# Supplementary Note: Sequential Substitutions in a Minibinder Against a Hemerythrin Domain-Containing Protein

The target was a hemerythrin domain-containing protein from Betaproteobacteria.

Target sequence: MSRIRAYMSADHRRCDAHFVAAEEAVLAGDWEAAGAAFRRYGDALDAHLAMEEEVLFPAFEEETGMTGGPTAMMRAEHRELRSLVRRVQDALTHREVEAWLGSSEMLRILAQQHDLKEEGVLYPMMDRALAGRQDELLPQIASLAAEAADA

Starting binder sequence: RRRRRRRRRRRRRRRRISESLRRFIRKQADRFLDSWMWFLAELAKRGYSSEEIKELAEQVLKIAEILLSV

Predicted structure:
């Protein structure tokens, strides 16, 4: 019943763990470890967004007949997330404390609110709208996660 | 002139930091509400019952309230 929500929410937690590791590394003064952890966050996020952009959003848009609503809003937020990821990576590469503090705070807030909207409304709605297609769709998103983890 | 410019810069810096975050949060909540309210109206046209629409709207409002509580 909530298989999409359960899977994708857990995947948010997987991405979050890498971000937390990067934050912890910066606090420890280990910029090299912070950069490595944040690259893992970027890779995890890319896989997560691919699950949505290549599989779940198209399926939801097909089933509902609408492309201009919540999925359009989330696609726009994905672009903002990618932009912030690049800014955070630049700050870590150049070891710029103020740029890191500012950009990582914005990224954390945007990601948290983005995830809340998905977990609270969009994913439950997807589980409803795509109830007959979960056996088709869940293996596809799991395959994208496995490919990213092996890279 | 220098005194006015200095006061304006201090106020803009402090206001920009707090106001920038508050604008970001409000913008996220507004976009969420606008998008979902439109979507709910379209679902009504596609045969979703009034009860289903009400349940979704209540959840959307609950999430929007949480977004604004940061």
């Amino acid at each position: 019943m909530s298989r999409i929500r359960a899977y994708m929410s857990a995947d948010h937690r997987r991405c979050d763990a890498h971000f937390v590791a990067a934050e912890e590394a910066v606090l420890a003064g280990d910029w090299e470890a912070a950069g490595a952890a944040f690259r893992r966050y970027g890779d995890a996020l890319d896989a997560h967004l691919a699950m949505e952009e290549e599989v779940l959003f198209p399926a939801f848009e097909e089933e509902t007949g609408m492309t201009g609503g919540p999925t359009a809003m989330m696609r726009a937020e994905h672009r903002e997330l990618r932009s912030l990821v690049r800014r955070v990576q630049d700050a870590l590469t150049h070891r710029e404390v103020e740029a890191w503090l500012g950009s990582s705070e914005m990224l954390r807030i945007l990601a948290q609110q983005h995830d809340l909207k998905e977990e609270g409304v969009l994913y439950p709605m997807m589980d409803r709208a795509l109830a007959g297609r979960q056996d088709e769709l869940l293996p596809q998103i799991a395959s994208l996660a496995a490919e990213a983890a092996d890279a | 002139r220098r005194r006015r410019r200095r006061r304006r810069r201090r106020r803009r810096r402090r206001r920009r930091i707090s106001e920038s975050l508050r604008r970001f949060i409000r913008k996220q909540a507004d976009r969420f509400l606008d998008s979902w309210m439109w979507f709910l109206a379209e679902l009504a046209k596609r045969g979703y019952s009034s009860e289903e629409i009400k349940e979704l709207a209540e959840q959307v409002l609950k999430i929007a309230e949480i977004l604004l509580s940061v």

All structures and outcomes below were computed, not measured: each effect was inferred by comparing how a structure prediction model rated the interfaces.

## 1. L43W/V60Q

Summed up in a word, L43W/V60Q was predicted to be worse, by a large margin, and the starting sequence remained the working design. On binder helix 2, L43 had rested against target M125; W43 kept that contact and added F60 and M66. On helix 3, V60 had packed against V121, which Q60 only grazed. The S35 hydrogen bond to the G69 backbone also disappeared. A polar amide probably suits V121 poorly, although the two substitutions were not separated.

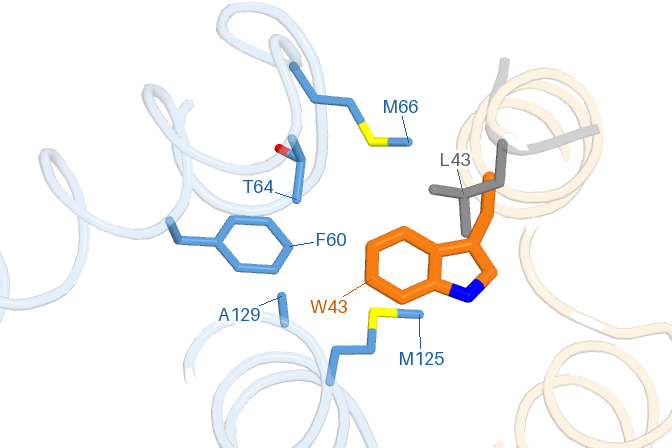
Close-up of L43W (old side chain gray, new one orange) with target residues F60, T64, M66, M125 and A129 in blue. The close-ups each come from a single predicted structure, whose polar contacts are dashed; the text goes by what most predictions agree on, which may be fewer bonds.

## 2. F32M/F39M/R46Q

Given F32M/F39M/R46Q, the binder was expected to bind the target much worse, so the working design was kept. All three residues lie on helix 2. M32 held M73 and K117 but lost V121. M39 held M66 and P70 and reached M125, but lost F60 and T64. R46 had hydrogen-bonded to the T64 backbone and covered M66; Q46 made only slight contacts. Methionine lacks the aromatic ring of phenylalanine, which may have weakened the nonpolar packing.

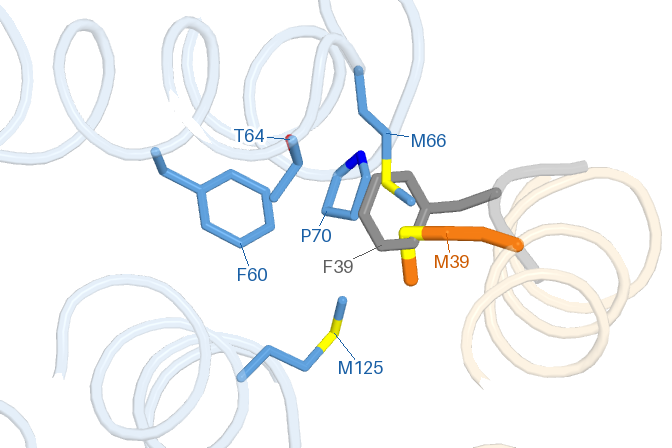
Close-up of F39M with target residues F60, T64, M66, P70 and M125.

## 3. W36I/I63E/L67Y

Within the binding region, W36I/I63E/L67Y was predicted to disfavor binding strongly, and the mutant was not carried forward. In the working design, W36 on helix 2 covered P70, V121, L122 and M125. On helix 3, I63 met L116, K117, G120 and V121, while L67 packed against Q113, L116 and K117 and made a hydrogen bond to Q113 through its own backbone. The model gave no reliable placement for the mutant, so its new contacts cannot be read. A charged E63 beside L116 and V121 is one plausible cause.

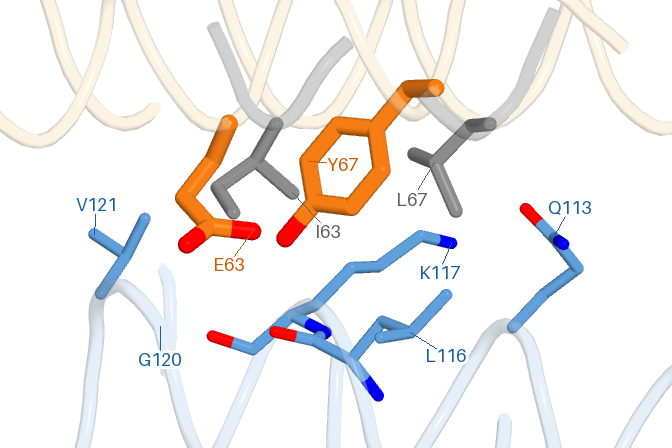
Close-up of L67Y and I63E with target residues Q113, L116, K117, G120 and V121.

## 4. F32M/S35H/E42N

The computed verdict on F32M/S35H/E42N was strongly reduced binding, and the working design stood. On helix 2, M32 again lost V121 while retaining M73 and K117. S35 had hydrogen-bonded to the G69 backbone and packed against M73; H35 made only light contact with G68 and G69. N42 still covered M66, as E42 had. The larger histidine side chain may fit poorly beside G69, but F32M could have contributed equally.

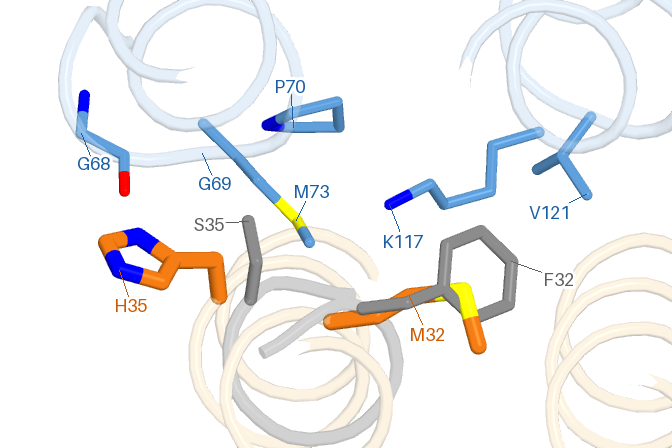
Close-up of F32M and S35H with target residues G68, G69, P70, M73, K117 and V121.

## 5. R31A/F39Q

For the R31A/F39Q mutant, the predicted affinity flag was down, and steeply; the working design did not change. Both positions are on helix 2. R31 had formed a salt bridge with target E80, which alanine cannot make, and F39 had packed against F60, T64, M66 and P70. No dependable pose was obtained, so the replacement contacts are unknown. Placing a polar amide among F60, M66 and P70 was probably unfavorable.

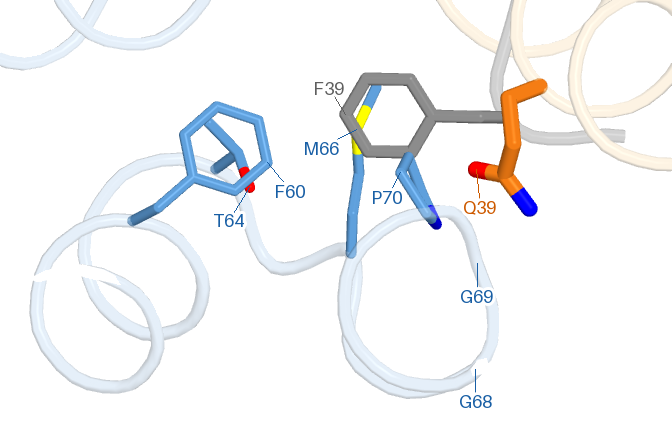
Close-up of F39Q with target residues F60, T64, M66, G68, G69 and P70.

## 6. I63L/I66Y

Relative to the working design, I63L/I66Y was predicted to render the binder less potent, and it was set aside. Both residues are on helix 3. L63 kept L116 and K117 but lost G120 and V121, whereas Y66 stayed against L116 as I66 had. Nearby, the Q59 hydrogen bond to the G120 backbone was lost. The missing nonpolar contact with V121 may account for part of the decline.

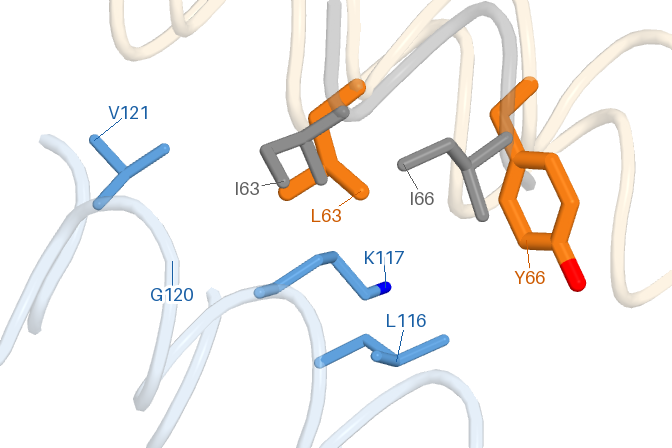
Close-up of I63L and I66Y with target residues L116, K117, G120 and V121.

## 7. R31K/V60A

In a word, R31K/V60A was predicted to be worse, again by a large margin, and the working design was retained. On helix 2, K31 lost the salt bridge to E80 despite keeping the positive charge, and only brushed M73. On helix 3, A60 made little contact with V121. I63 also lost V121, and the side-chain hydrogen bonds from S35 and Q59 to the target backbone vanished. Alanine is smaller than valine and probably left V121 less well covered.

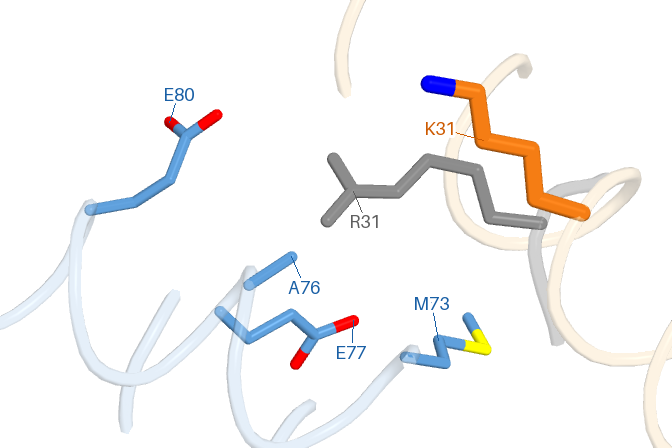
Close-up of R31K with target residues M73, A76, E77 and E80.

## 8. R31Y/R46N/L67D

With R31Y/R46N/L67D, the binder was expected to bind the target worse, and the mutant was not adopted. The pose shifted. On helix 2, Y31 exchanged the E80 salt bridge for a hydrogen bond to E77, and N46 kept M66 but lost the T64 backbone. On helix 3, D67 had no lasting contact, whereas L67 had packed against Q113, L116 and K117. F32 moved away from M73 and V121 towards Q113. Acidic aspartate presumably could not replace the nonpolar packing of leucine on L116.

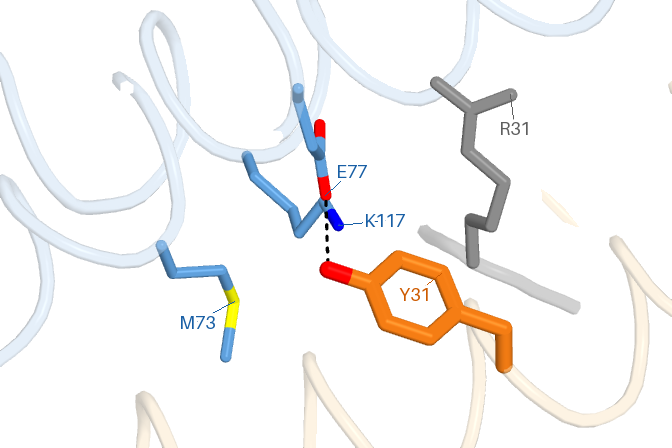
Close-up of R31Y, with the old binder laid onto the new pose, and target residues M73, E77 and K117.

## 9. Q28E/R46A/I63K

Q28E/R46A/I63K, all within the binding region, was predicted to disfavor binding strongly, leaving the working design in place. Q28, on helix 2, had lightly touched E77, E80, L110, Q113 and K117. R46 had bonded to the T64 backbone, and I63 on helix 3 had packed around L116 and V121. The mutant had no trustworthy pose, so its contacts cannot be compared. A negative charge at E28 would probably be repelled by target E77 and E80.

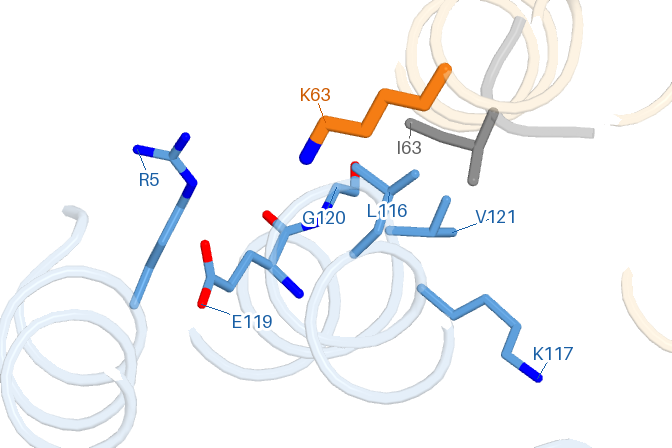
Close-up of I63K, with the variant laid onto the earlier design's pose, and target residues R5, L116, K117, E119, G120 and V121.

## 10. F39L/L56F/I63V

The verdict on F39L/L56F/I63V was greatly reduced predicted binding, and the working design persisted. On helix 2, L39 kept M66 and P70 and gained M125, but lost F60 and T64. On helix 3, F56 added P124 and R128 to the M125 contact of L56, while V63 lost K117 and V121. The S35 and Q59 hydrogen bonds were also lost. Leucine is smaller than phenylalanine, which may explain the loss of F60 and T64.

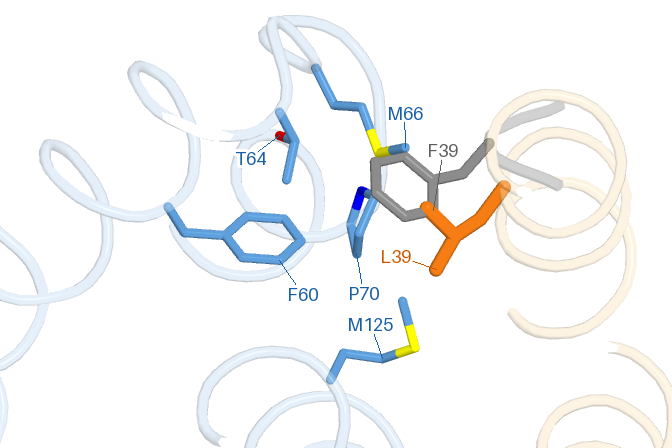
Close-up of F39L with target residues F60, T64, M66, P70 and M125.

## 11. W36R/L43M

The W36R/L43M mutant was flagged as sharply down in predicted affinity, and the working design was unaltered. Both residues are on helix 2: W36 had covered P70, V121, L122 and M125, and L43 had rested against M125. The model did not settle on a credible pose, so no new contacts can be assigned. A positively charged arginine was probably a poor substitute for tryptophan in this nonpolar patch.

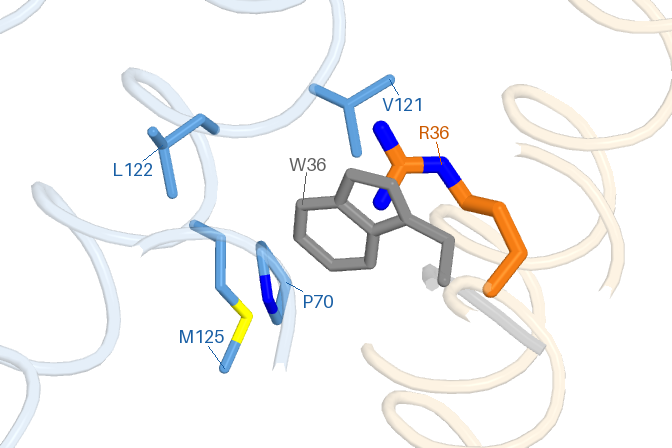
Close-up of W36R, with the variant laid onto the earlier design's pose, and target residues P70, V121, L122 and M125.

## 12. L21S/Q28L/V60Q

L21S/Q28L/V60Q was predicted to make the binder far less potent than the working design, which was kept. The binder adopted a different pose. On helix 2, S21 gave up nonpolar contact with I109 for a hydrogen bond to R87, and L28 packed against E80, L84 and L110. On helix 3, Q60 lost V121 and only skimmed Q113. Small, polar serine was probably a poor match for I109, though the altered pose blurs any single cause.

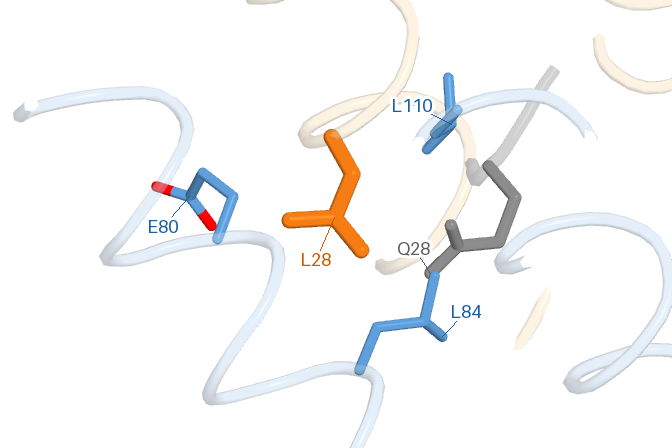
Close-up of Q28L, with the old binder laid onto the new pose, and target residues E80, L84 and L110.

## 13. F24Q/V60M

In a word, F24Q/V60M was predicted to be worse, and the working design carried on. On helix 2, F24 had packed against M106 and L110; Q24 kept L110, lost M106 and gained a hydrogen bond to E80. On helix 3, M60 had only slight contact with V121. F32 also lost V121, and F39 lost T64. The weaker coverage of V121 may have outweighed the new polar contact.

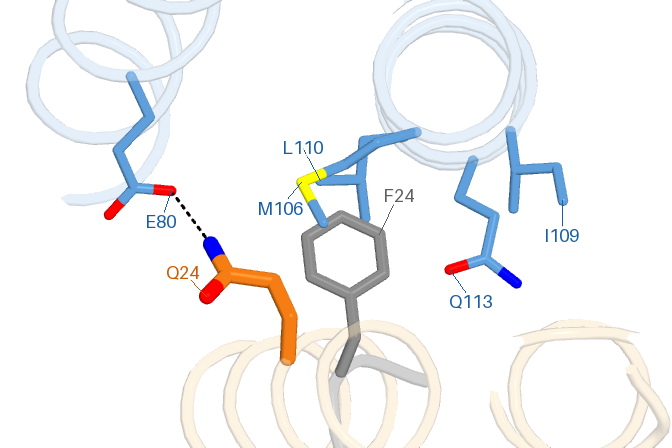
Close-up of F24Q with target residues E80, M106, I109, L110 and Q113.

## 14. F39E/L56K/Q59N

Given F39E/L56K/Q59N, the binder was expected to bind the target much worse, and the mutant was discarded. The pose was different. On helix 2, E39 left the pocket of F60, T64, M66 and P70, formed a salt bridge with K117 and lay near the like-charged E77. On helix 3, K56 paired with E80, and N59 lost the G120 backbone bond. Charged glutamate probably could not occupy the nonpolar site of F39, and the new salt bridges did not compensate.

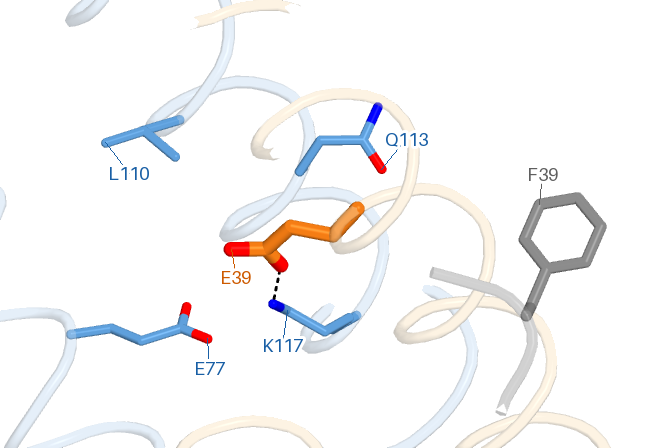
Close-up of F39E, with the old binder laid onto the new pose, and target residues E77, L110, Q113 and K117.

## 15. R13E/S35A

Within the binder, R13E/S35A was predicted to favor binding to the target, and the mutant became the working design. On helix 2, A35 lost the hydrogen bond of S35 to the G69 backbone but packed against both G69 and M73. On helix 1, neither R13 nor E13 had a steady target contact, so the contacts do not explain any effect of that substitution. Nonpolar alanine may suit M73 better than serine, but the two changes were not isolated.

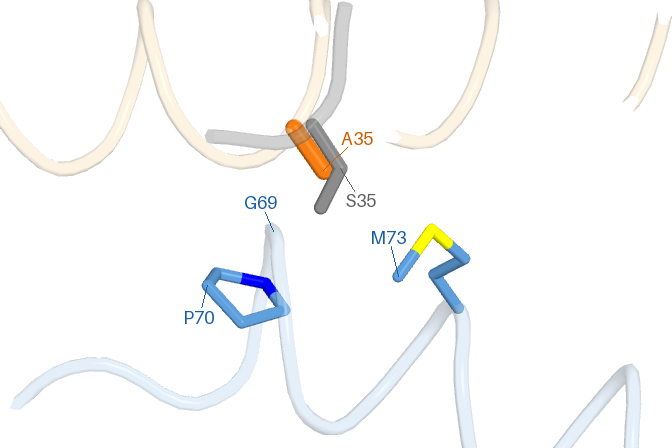
Close-up of S35A with target residues G69, P70 and M73.

## 16. I25H/W36M/I63N

The verdict on I25H/W36M/I63N was strongly reduced predicted binding, so the working design, with E13 and A35, was kept. On helix 2, H25 held I109 and Q113 as I25 had, while M36 kept P70, V121 and M125 but lost L122. On helix 3, N63 kept L116 and V121 but lost G120. The Q59 bond to the G120 backbone also broke. Methionine lacks the broad aromatic surface of tryptophan, a likely contributor.

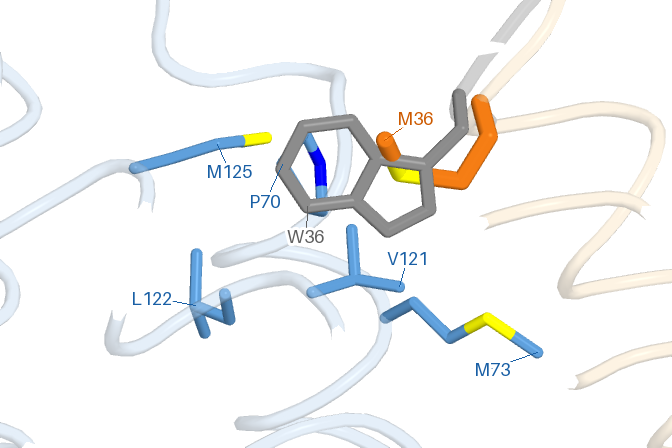
Close-up of W36M with target residues P70, M73, V121, L122 and M125.

## 17. L21F/F24H/I63T

The L21F/F24H/I63T mutant was flagged as up in predicted affinity and became the new working design. On helix 2, F21 kept the M106 and I109 contacts of L21, while H24 exchanged L110 for packing and a hydrogen bond with E80. On helix 3, T63 kept V121 but gave up L116 and G120. R16, I17 and I25 gained contacts with L101, I109 and L110, respectively. Polar histidine probably suits acidic E80, although no substitution was tested alone.

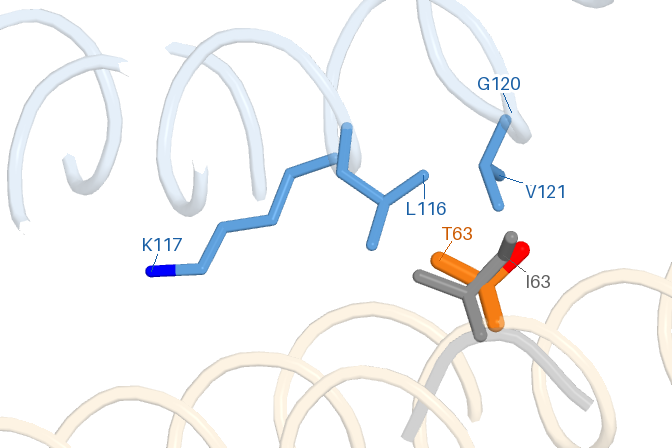
Close-up of I63T with target residues L116, K117, G120 and V121.

## 18. R14Y/I25L/R31V

R14Y/I25L/R31V was predicted to leave the binder about as potent as the working design, and it was not carried forward. On helix 1, Y14 gained only a slight contact with E105. On helix 2, L25 kept I109 but lost L110 and Q113, whereas V31 packed against M73, which R31 had merely skimmed. F21 gained L110, but R16 lost L101. These small gains and losses may have cancelled.

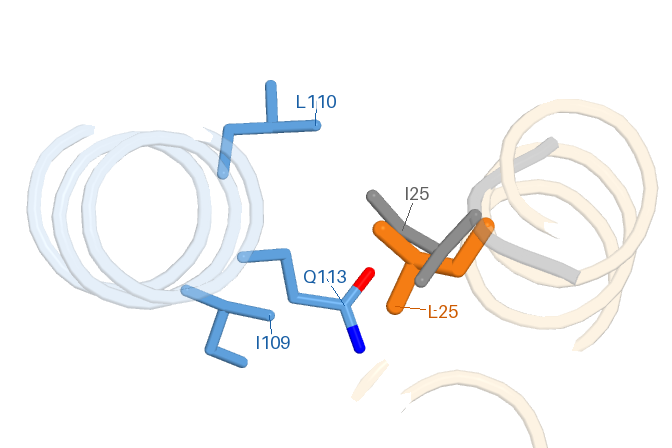
Close-up of I25L with target residues I109, L110 and Q113.

## 19. F21M/H24Y/E42K

In a word, F21M/H24Y/E42K was predicted to be neutral, and the working design was retained. All three residues are on helix 2. M21 kept M106 and I109, Y24 preserved the hydrogen bond to E80 and added L110, and K42 stayed against M66. E52 gained a salt bridge with R128, while R16 lost L101 and I25 lost L110. The replacements probably preserved enough of the original nonpolar and polar character to make little difference.

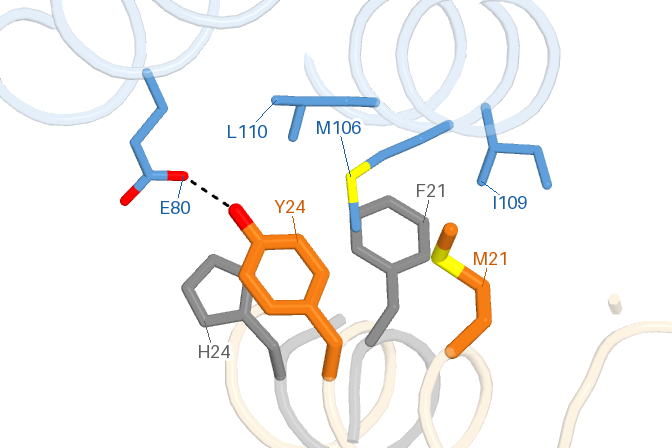
Close-up of F21M and H24Y with target residues E80, M106, I109 and L110.

## Final design and what this target wants

The best design overall was the mutant from trial 17, which carried R13E, S35A, L21F, F24H and I63T. It was predicted to bind far better than the starting sequence.

Final binder sequence: RRRRRRRRRRRRERRRISESFRRHIRKQADRFLDAWMWFLAELAKRGYSSEEIKELAEQVLKTAEILLSV

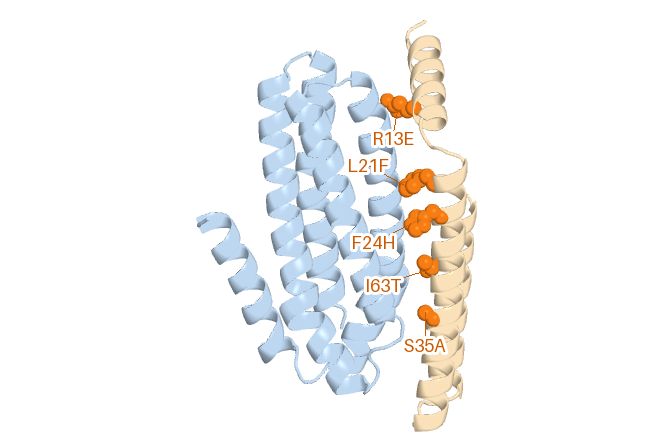
The whole final complex, with the target pale blue, the binder pale orange and the side chains that differ from the start shown as orange spheres.

The predictions favor a largely nonpolar helix 2 with large aromatic side chains at its center. W36 covers P70, V121, L122 and M125; F39 fills the site around F60, T64, M66 and P70; and F32 spans M73, K117 and V121. Every replacement tried at these positions belonged to a strongly weakened mutant, including nonpolar methionine, leucine and isoleucine. Because other substitutions were always present, the cost of each remains uncertain.

On helix 3, valine is favored at position 60, against V121: glutamine, alanine and methionine all appeared in weaker mutants. Position 63 tolerated threonine, which kept V121, but charged, asparagine, leucine and valine versions all accompanied losses. Leucine is favored at position 67, where tyrosine and aspartate did not succeed.

At the other end of helix 2, position 21 calls for a nonpolar side chain against M106 and I109; phenylalanine and methionine were about equally acceptable, whereas serine came with a large loss. Position 24 can pair with E80 through histidine or tyrosine. Glutamine made the same pairing in a weaker mutant, so that bond alone is no guarantee. Alanine is favored at position 35, beside G69 and M73, over the bulkier histidine.

The predictions advise against placing charge in the nonpolar center, or acidic groups near E77 and E80. Position 31 depends on context: its replacements accompanied losses in the starting design, yet valine was neutral later, when R31 no longer held E80.